Engineer: The target is an ArsC family transcriptional regulator from Rhodospirillales: MVTIYGIKNCDTVRKTLKWFDAKGIENKLHDFRVDGIDAKTIEGWLDEVGGKVLINKRGPSYRNLSDEDKATLEKGGADAAAVLAANPTVIKRPVVDFGSTRTVAYDEARWTELAA

The starting design is a 64-residue minibinder: GYEENFRIMQDLYDQYQDEMDKLIDEILEDVSEENLRKLASFMASKYGEEYRERFLNFLRKFFA

Predicted starting complex, target first:
């Protein structure tokens, strides 16, 4: 079972779901807007992959954050996870959870390696 | 106003992340009228062509 985190109507997330389905890999979508996301889960992601990988600075929601929230994201840790939990569209999509490992962003090569 | 255009931009970004990332990357490298107009035109193509100049004005402020 692979859990795919993102937003249901996102083109990148839909491509991801299609890729896993085409490979016959059991998967489910965790939609941030429907299911929410707890800060503890995000803290684990930050610990594993780092803020540079996880935080999407390209999107409108990041650019619109307060200077205080941006500084909190740069410090990392539990406080950064809380900012992301309150602003989940700042999380780079998709996050794919293979159980022992998470990947961030669309990356078929990485997924092929982990599914092998 | 600004808040309405921001919500439209965010909604489109949520839907068209791949295409909008490319356009935003160009703007972040070079904040120019040409690059802003490319993004305004993309937003208009998805939301409504009559809004193109409104989006361009919004983007000038957003990326200022």
């Amino acid at each position: 079972m692979v859990t795919i985190y993102g937003i249901k109507n996102c083109d990148t997330v839909r491509k991801t779901l299609k890729w896993f389905d085409a490979k016959g890999i059991e998967n489910k979508l965790h939609d941030f807007r429907v299911d929410g996301i707890d800060a503890k889960t995000i803290e684990g992601w930050l610990d594993e992959v780092g803020g540079k990988v996880l935080i999407n600075k390209r999107g409108p929601s990041y650019r619109n954050l307060s200077d205080e929230d941006k500084a909190t994201l740069e410090k990392g840790g539990a406080d950064a996870a809380a900012v992301l939990a309150a602003n989940p569209t700042v999380i780079k999509r998709p996050v794919v959870d293979f159980g022992s490992t998470r990947t961030v962003a669309y990356d078929e090569a990485r997924w092929t390696e982990l599914a092998a | 106003g600004y808040e309405e255009n921001f919500r439209i931009m965010q909604d489109l970004y949520d839907q068209y992340q791949d295409e909008m990332d490319k356009l935003i990357d160009e703007i972040l490298e070079d904040v120019s009228e040409e690059n802003l107009r490319k993004l305004a035109s993309f937003m208009a193509s998805k939301y409504g062509e009559e809004y193109r100049e409104r989006f361009l004005n919004f983007l000038r402020k957003f990326f200022a």

How does it sit?

Analyst: All structures and outcomes here are computed, so every binding effect is a prediction rather than a measurement. Binder helix 1 supplies most of the interface. Its F6, M9, Q10 and Y13 gather around target P60, and its D14 forms salt bridges with target R33 and R93. Binder Q15, Q17 and D18 meet the target's C10 to T12 stretch, while D21 and D25 lie against target R58. From helix 3, binder F62 and F63 reach target R63.

Engineer: What does D14->G do in helix 1?

Analyst: Computed binding goes down. Glycine gives up the side chain that touches target I7 and pairs with R33 and R93, and the binder has no reliable placement. Its flexibility may also weaken the helix.

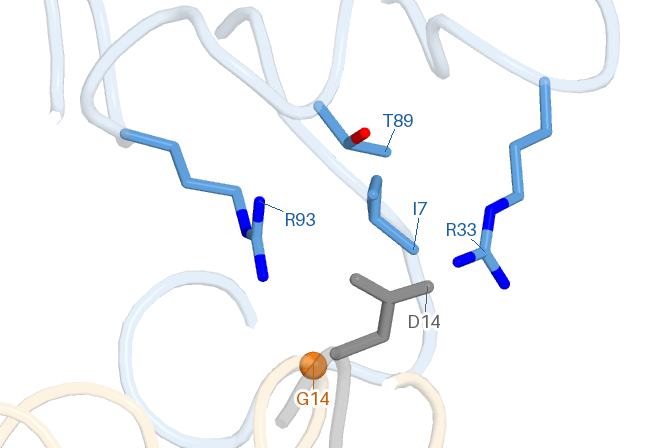
D14->G, with the old side chain in gray, the new residue in orange, and target I7, R33, T89 and R93 in blue. Dashes in these pictures mark polar contacts in a single prediction; the discussion ignores those that don't recur across predictions.

Engineer: And D14->N?

Analyst: It scores about level with the start, which remains the running best. Asparagine trades the salt bridges for a hydrogen bond to target R93, suggesting that a short polar side chain can serve here without a charge.

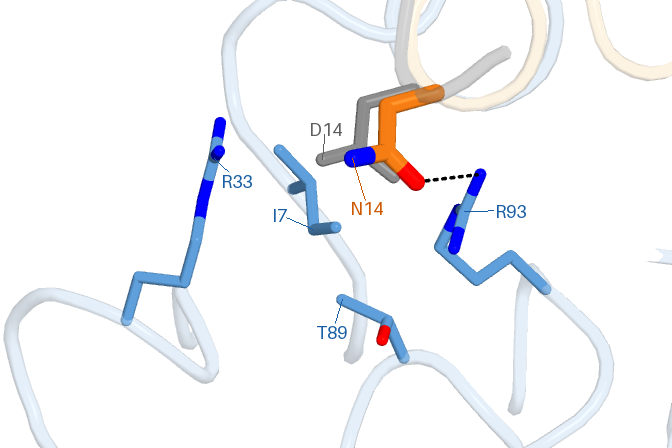
D14->N beside target I7, R33, T89 and R93.

Engineer: What about F62->M, in helix 3?

Analyst: Computed binding is essentially unchanged, and F62 stays. Methionine still lies against target R63 but loses the backbone hydrogen bond to it and the contact with target P60. A flexible hydrophobic chain seems an adequate stand-in for the ring.

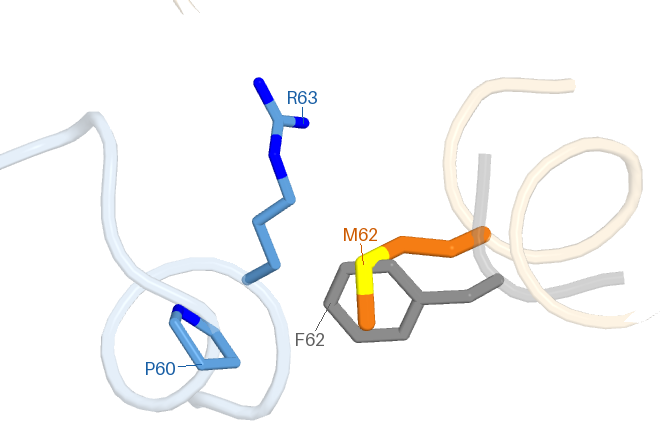
F62->M with target P60 and R63.

Engineer: How does D14->Y fare?

Analyst: The modelled interface deteriorates. Aspartate's salt bridges to target R33 and R93 are gone, and no dependable binding arrangement emerges. The ring may be too bulky for a site that accepts aspartate and asparagine.

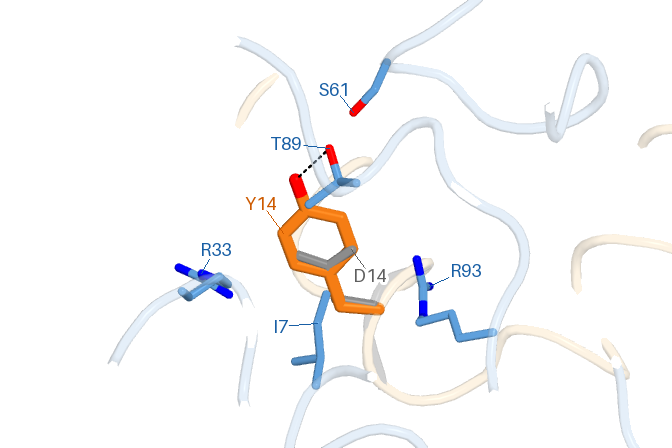
D14->Y among target I7, R33, S61, T89 and R93.

Engineer: What happens with Q17->H, a turn further along helix 1?

Analyst: The modelled interface improves, making this the running best. Glutamine touches target C10 and hydrogen-bonds with D11, T12 and R93, whereas histidine keeps just the T12 bond. Elsewhere, binder Q10 gains a hydrogen bond to target S61, and binder D14 loses its salt bridge to target R93. Histidine may let the helix settle differently, but its own contacts don't explain the gain.

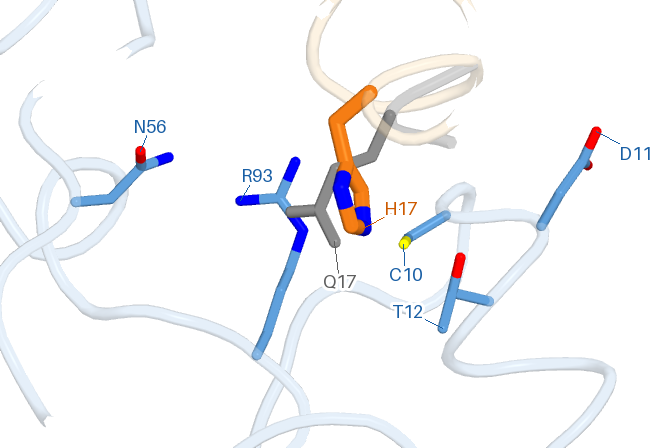
Q17->H with target C10, D11, T12, N56 and R93.

Engineer: With H17 carried forward, what does D18->Q do?

Analyst: Computed binding goes down sharply. Aspartate hydrogen-bonds to target T12, while the longer, neutral glutamine only grazes target D11, T12 and K15. Binder D14 regains its salt bridge with target R93, but the backbones of binder Y13 and D14 lose their hydrogen bonds to that arginine. The short aspartate may help position the helix.

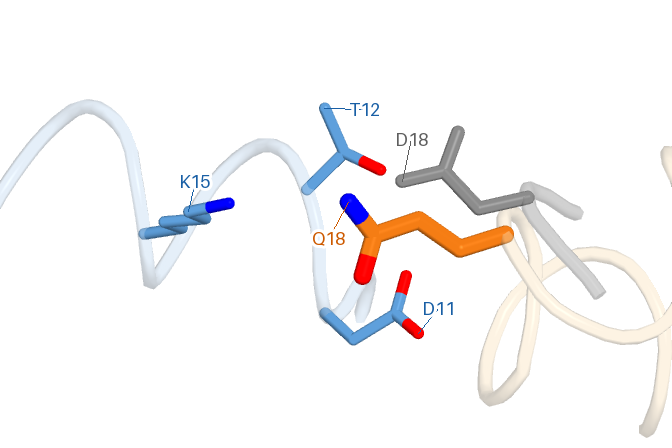
D18->Q near target D11, T12 and K15.

Engineer: And F55->L in helix 3?

Analyst: It scores above the running best and is kept alongside H17. Neither side chain makes lasting contact with the target, and binder Q10 loses its added bond to target S61, so the contacts offer no explanation. A change in the binder's internal packing is one possibility.

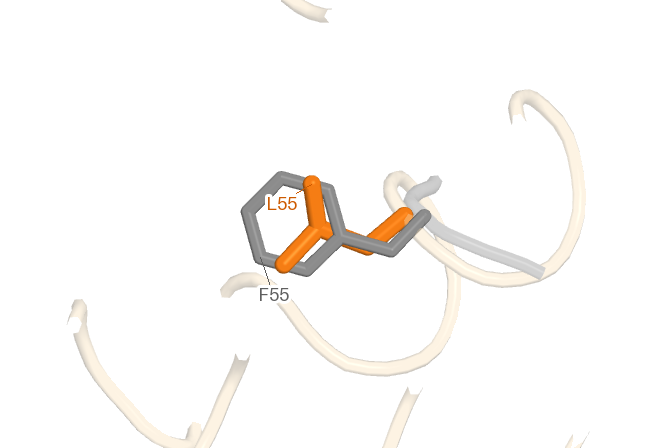
F55->L, with no target residue close enough to be drawn.

Engineer: On that design, how does H17->I compare?

Analyst: It is computed to be strongly unfavorable. Histidine here only brushes target C10, T12 and R93, and nonpolar isoleucine brushes the first two. New contacts form elsewhere, but binder Y13 and D14 lose their backbone bonds to target R93, as binder Q15 does to target D11. Branching close to the backbone may shift the helix.

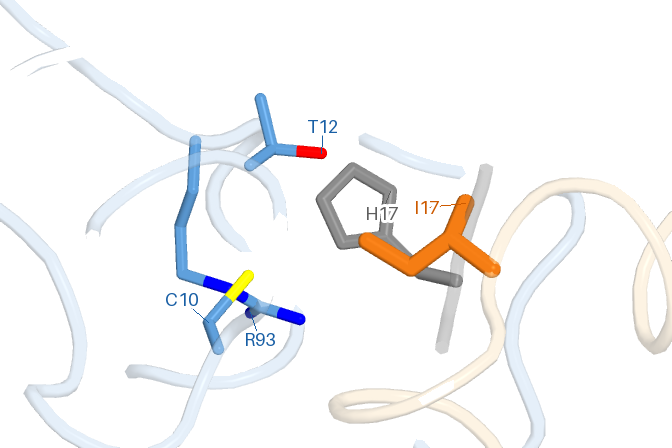
H17->I beside target C10, T12 and R93.

Engineer: What about Q15->Y, also in helix 1?

Analyst: That substitution scores far below the running best. Tyrosine keeps glutamine's contact with target N9 and its backbone bond to target D11, and also reaches target R14. However, the backbone bonds to target R93 disappear, and binder D21 leaves target R58. The added ring contact seems to come at the expense of the wider fit.

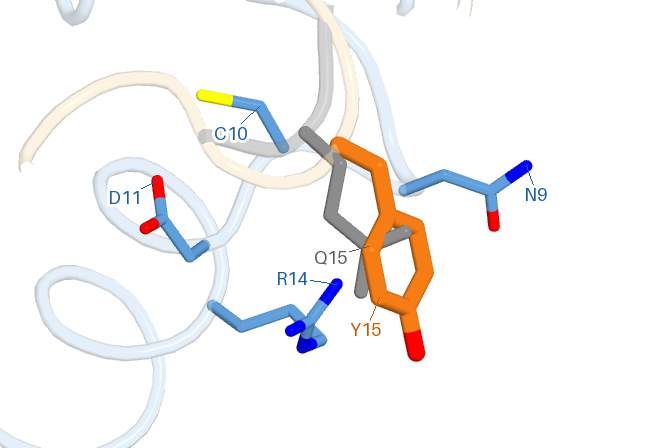
Q15->Y with target N9, C10, D11 and R14.

Engineer: And Q15->G?

Analyst: The modelled interface deteriorates markedly. Glycine makes only faint contact with target N9 and D11, binder D18 comes close to the like-charged target D11, and the backbone bonds to target R93 go again. With both larger and smaller residues faring poorly, glutamine may offer a suitable mix of size and helix support.

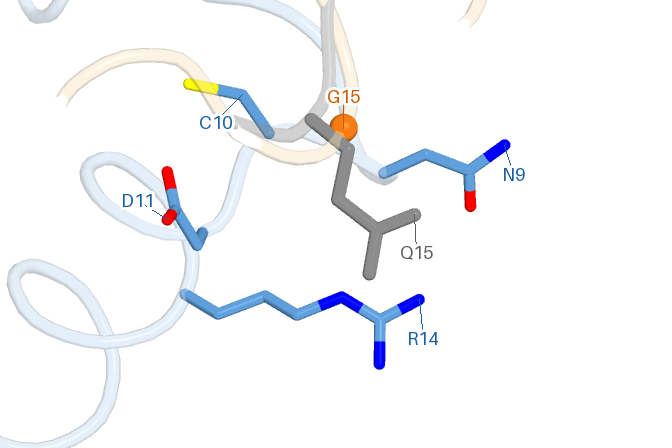
Q15->G near target N9, C10, D11 and R14.

Engineer: What does the H17->N trial give?

Analyst: Computed binding falls a long way. In place of histidine's light contacts, asparagine's backbone hydrogen-bonds to target D11. Target R93 once more exchanges its bonds to the binder backbone for a salt bridge with binder D14. Polarity alone apparently cannot replace the histidine ring.

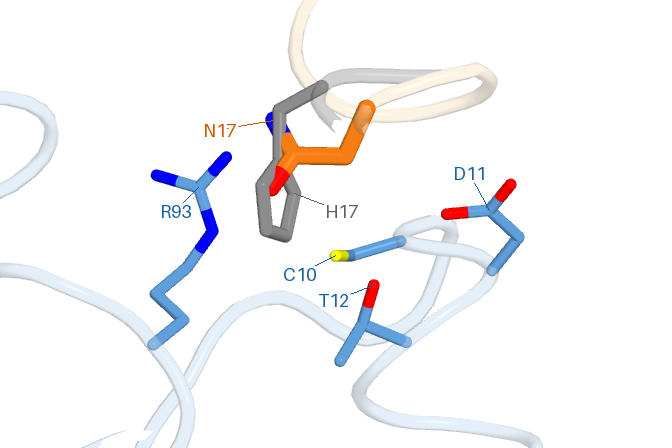
H17->N among target C10, D11, T12 and R93.

Engineer: What about a negative charge there, H17->E?

Analyst: It is predicted to destabilize the complex greatly. Glutamate makes firmer contacts than histidine, hydrogen-bonding to target N56 and pairing with target R93. Yet the backbone bonds to that arginine are lost, as is the bond from binder D18 to target T12. The charge may draw the arginine away from the binder backbone.

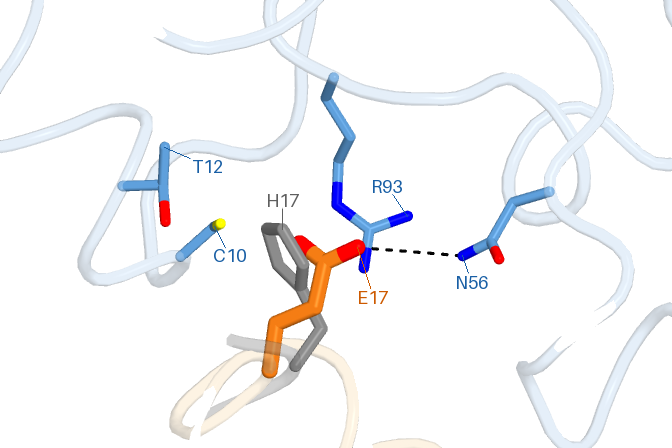
H17->E with target C10, T12, N56 and R93.

Engineer: How does D14->Q turn out?

Analyst: It scores far below the running best. Aspartate pairs with target R33 and bonds through its backbone to target R93, whereas with glutamine the binder's placement is uncertain. Since asparagine is tolerated in the starting design, the extra length is a likelier cause than the lost charge.

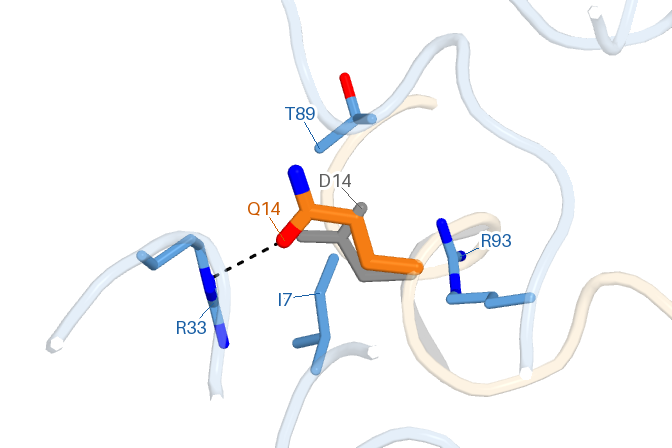
D14->Q beside target I7, R33, T89 and R93.

Engineer: And I24->Y, further down helix 1?

Analyst: This is computed to be highly unfavorable. Isoleucine just skims target R58, and tyrosine leaves no trustworthy model of the complex. The larger ring might crowd the interface or the binder's own helices, though there are no contacts to confirm either.

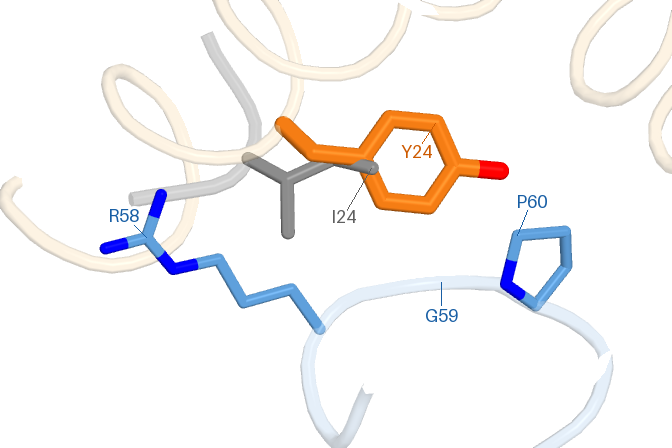
I24->Y near target R58, G59 and P60.

Engineer: What does F63->Y do at the end of helix 3?

Analyst: Computed binding goes up, and Y63 joins H17 and L55 in the running best. Both rings rest against target R63, while binder Y2 gains a hydrogen bond to target N64. The hydroxyl may suit this polar edge, but it shows no bond of its own to the target, so the benefit could be indirect.

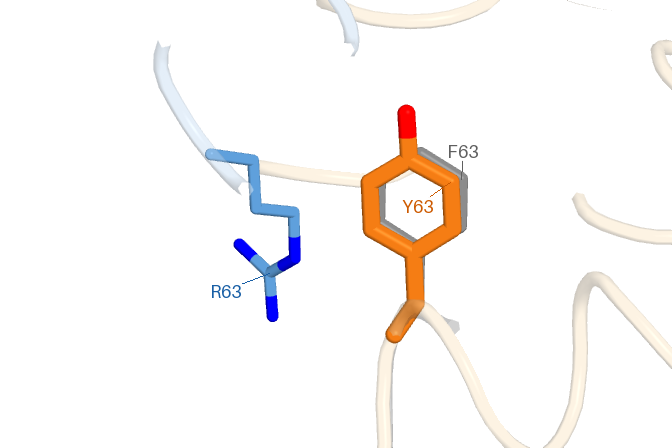
F63->Y beside target R63.

Engineer: With Y63 present, how does H17->E fare?

Analyst: It is predicted to destabilize the complex, so histidine stays. The hydrogen bond to target T12 gives way to a salt bridge with target R93. Binder D14 and D21 also gain salt bridges, to target R93 and R58 respectively, but these apparently fail to offset losing the Y13 and D14 backbone bonds.

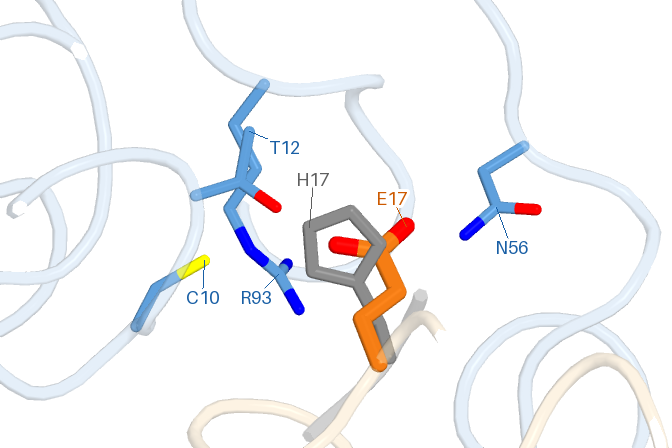
H17->E among target C10, T12, N56 and R93.

Engineer: And M9->F in helix 1?

Analyst: Computed binding holds about steady, and M9 is retained. Both side chains sit against target P60, suggesting that methionine already supplies enough hydrophobic surface.

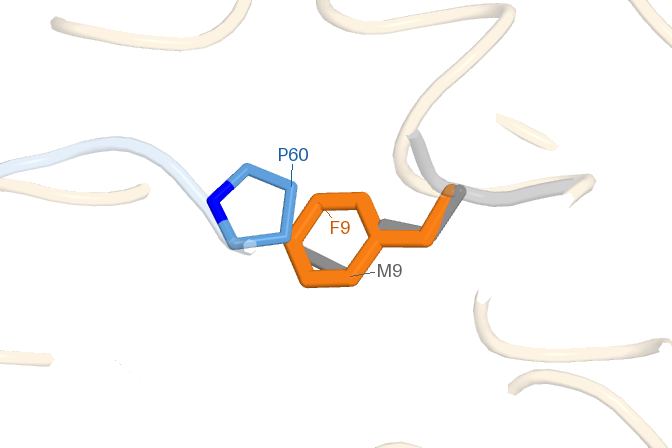
M9->F next to target P60.

Engineer: Which design is best overall?

Analyst: The one carrying Q17->H, F55->L and F63->Y, which scores far above the start and has a confidently predicted interface: GYEENFRIMQDLYDQYHDEMDKLIDEILEDVSEENLRKLASFMASKYGEEYRERLLNFLRKFYA

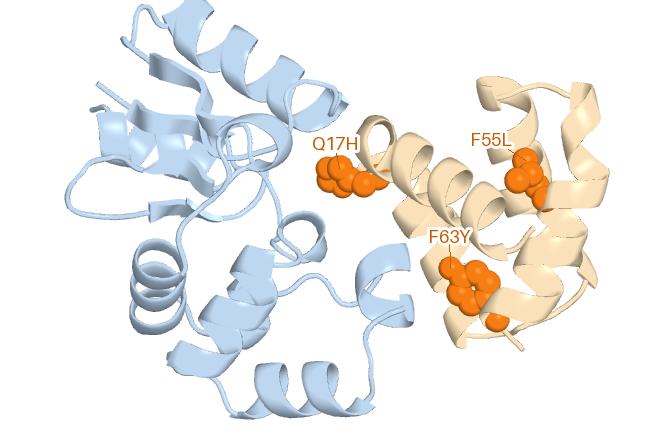
The whole final complex, with the target pale blue, the binder pale orange and the side chains that differ from the start as orange spheres.

Engineer: So what does this target want from a binder?

Analyst: The predictions favor a helix that surrounds target P60 with binder F6, M9, Q10 and Y13, offers the Y13 and D14 backbone to target R93, and meets target R58 with D21, I24 and D25. Between these patches, they favor a short polar residue at binder position 14, glutamine at 15, and histidine at 17 and aspartate at 18 facing target T12. Methionine or phenylalanine serves at binder positions 9 and 62. Tyrosine is preferred at 63, against target R63, and leucine at 55, away from the interface.

They disfavor glycine or tyrosine at binder positions 14 and 15, glutamine at 14 or 18, tyrosine at 24, and isoleucine, asparagine or glutamate at 17. Above all, they argue against adding salt bridges at the cost of the backbone hydrogen bonds to target R93.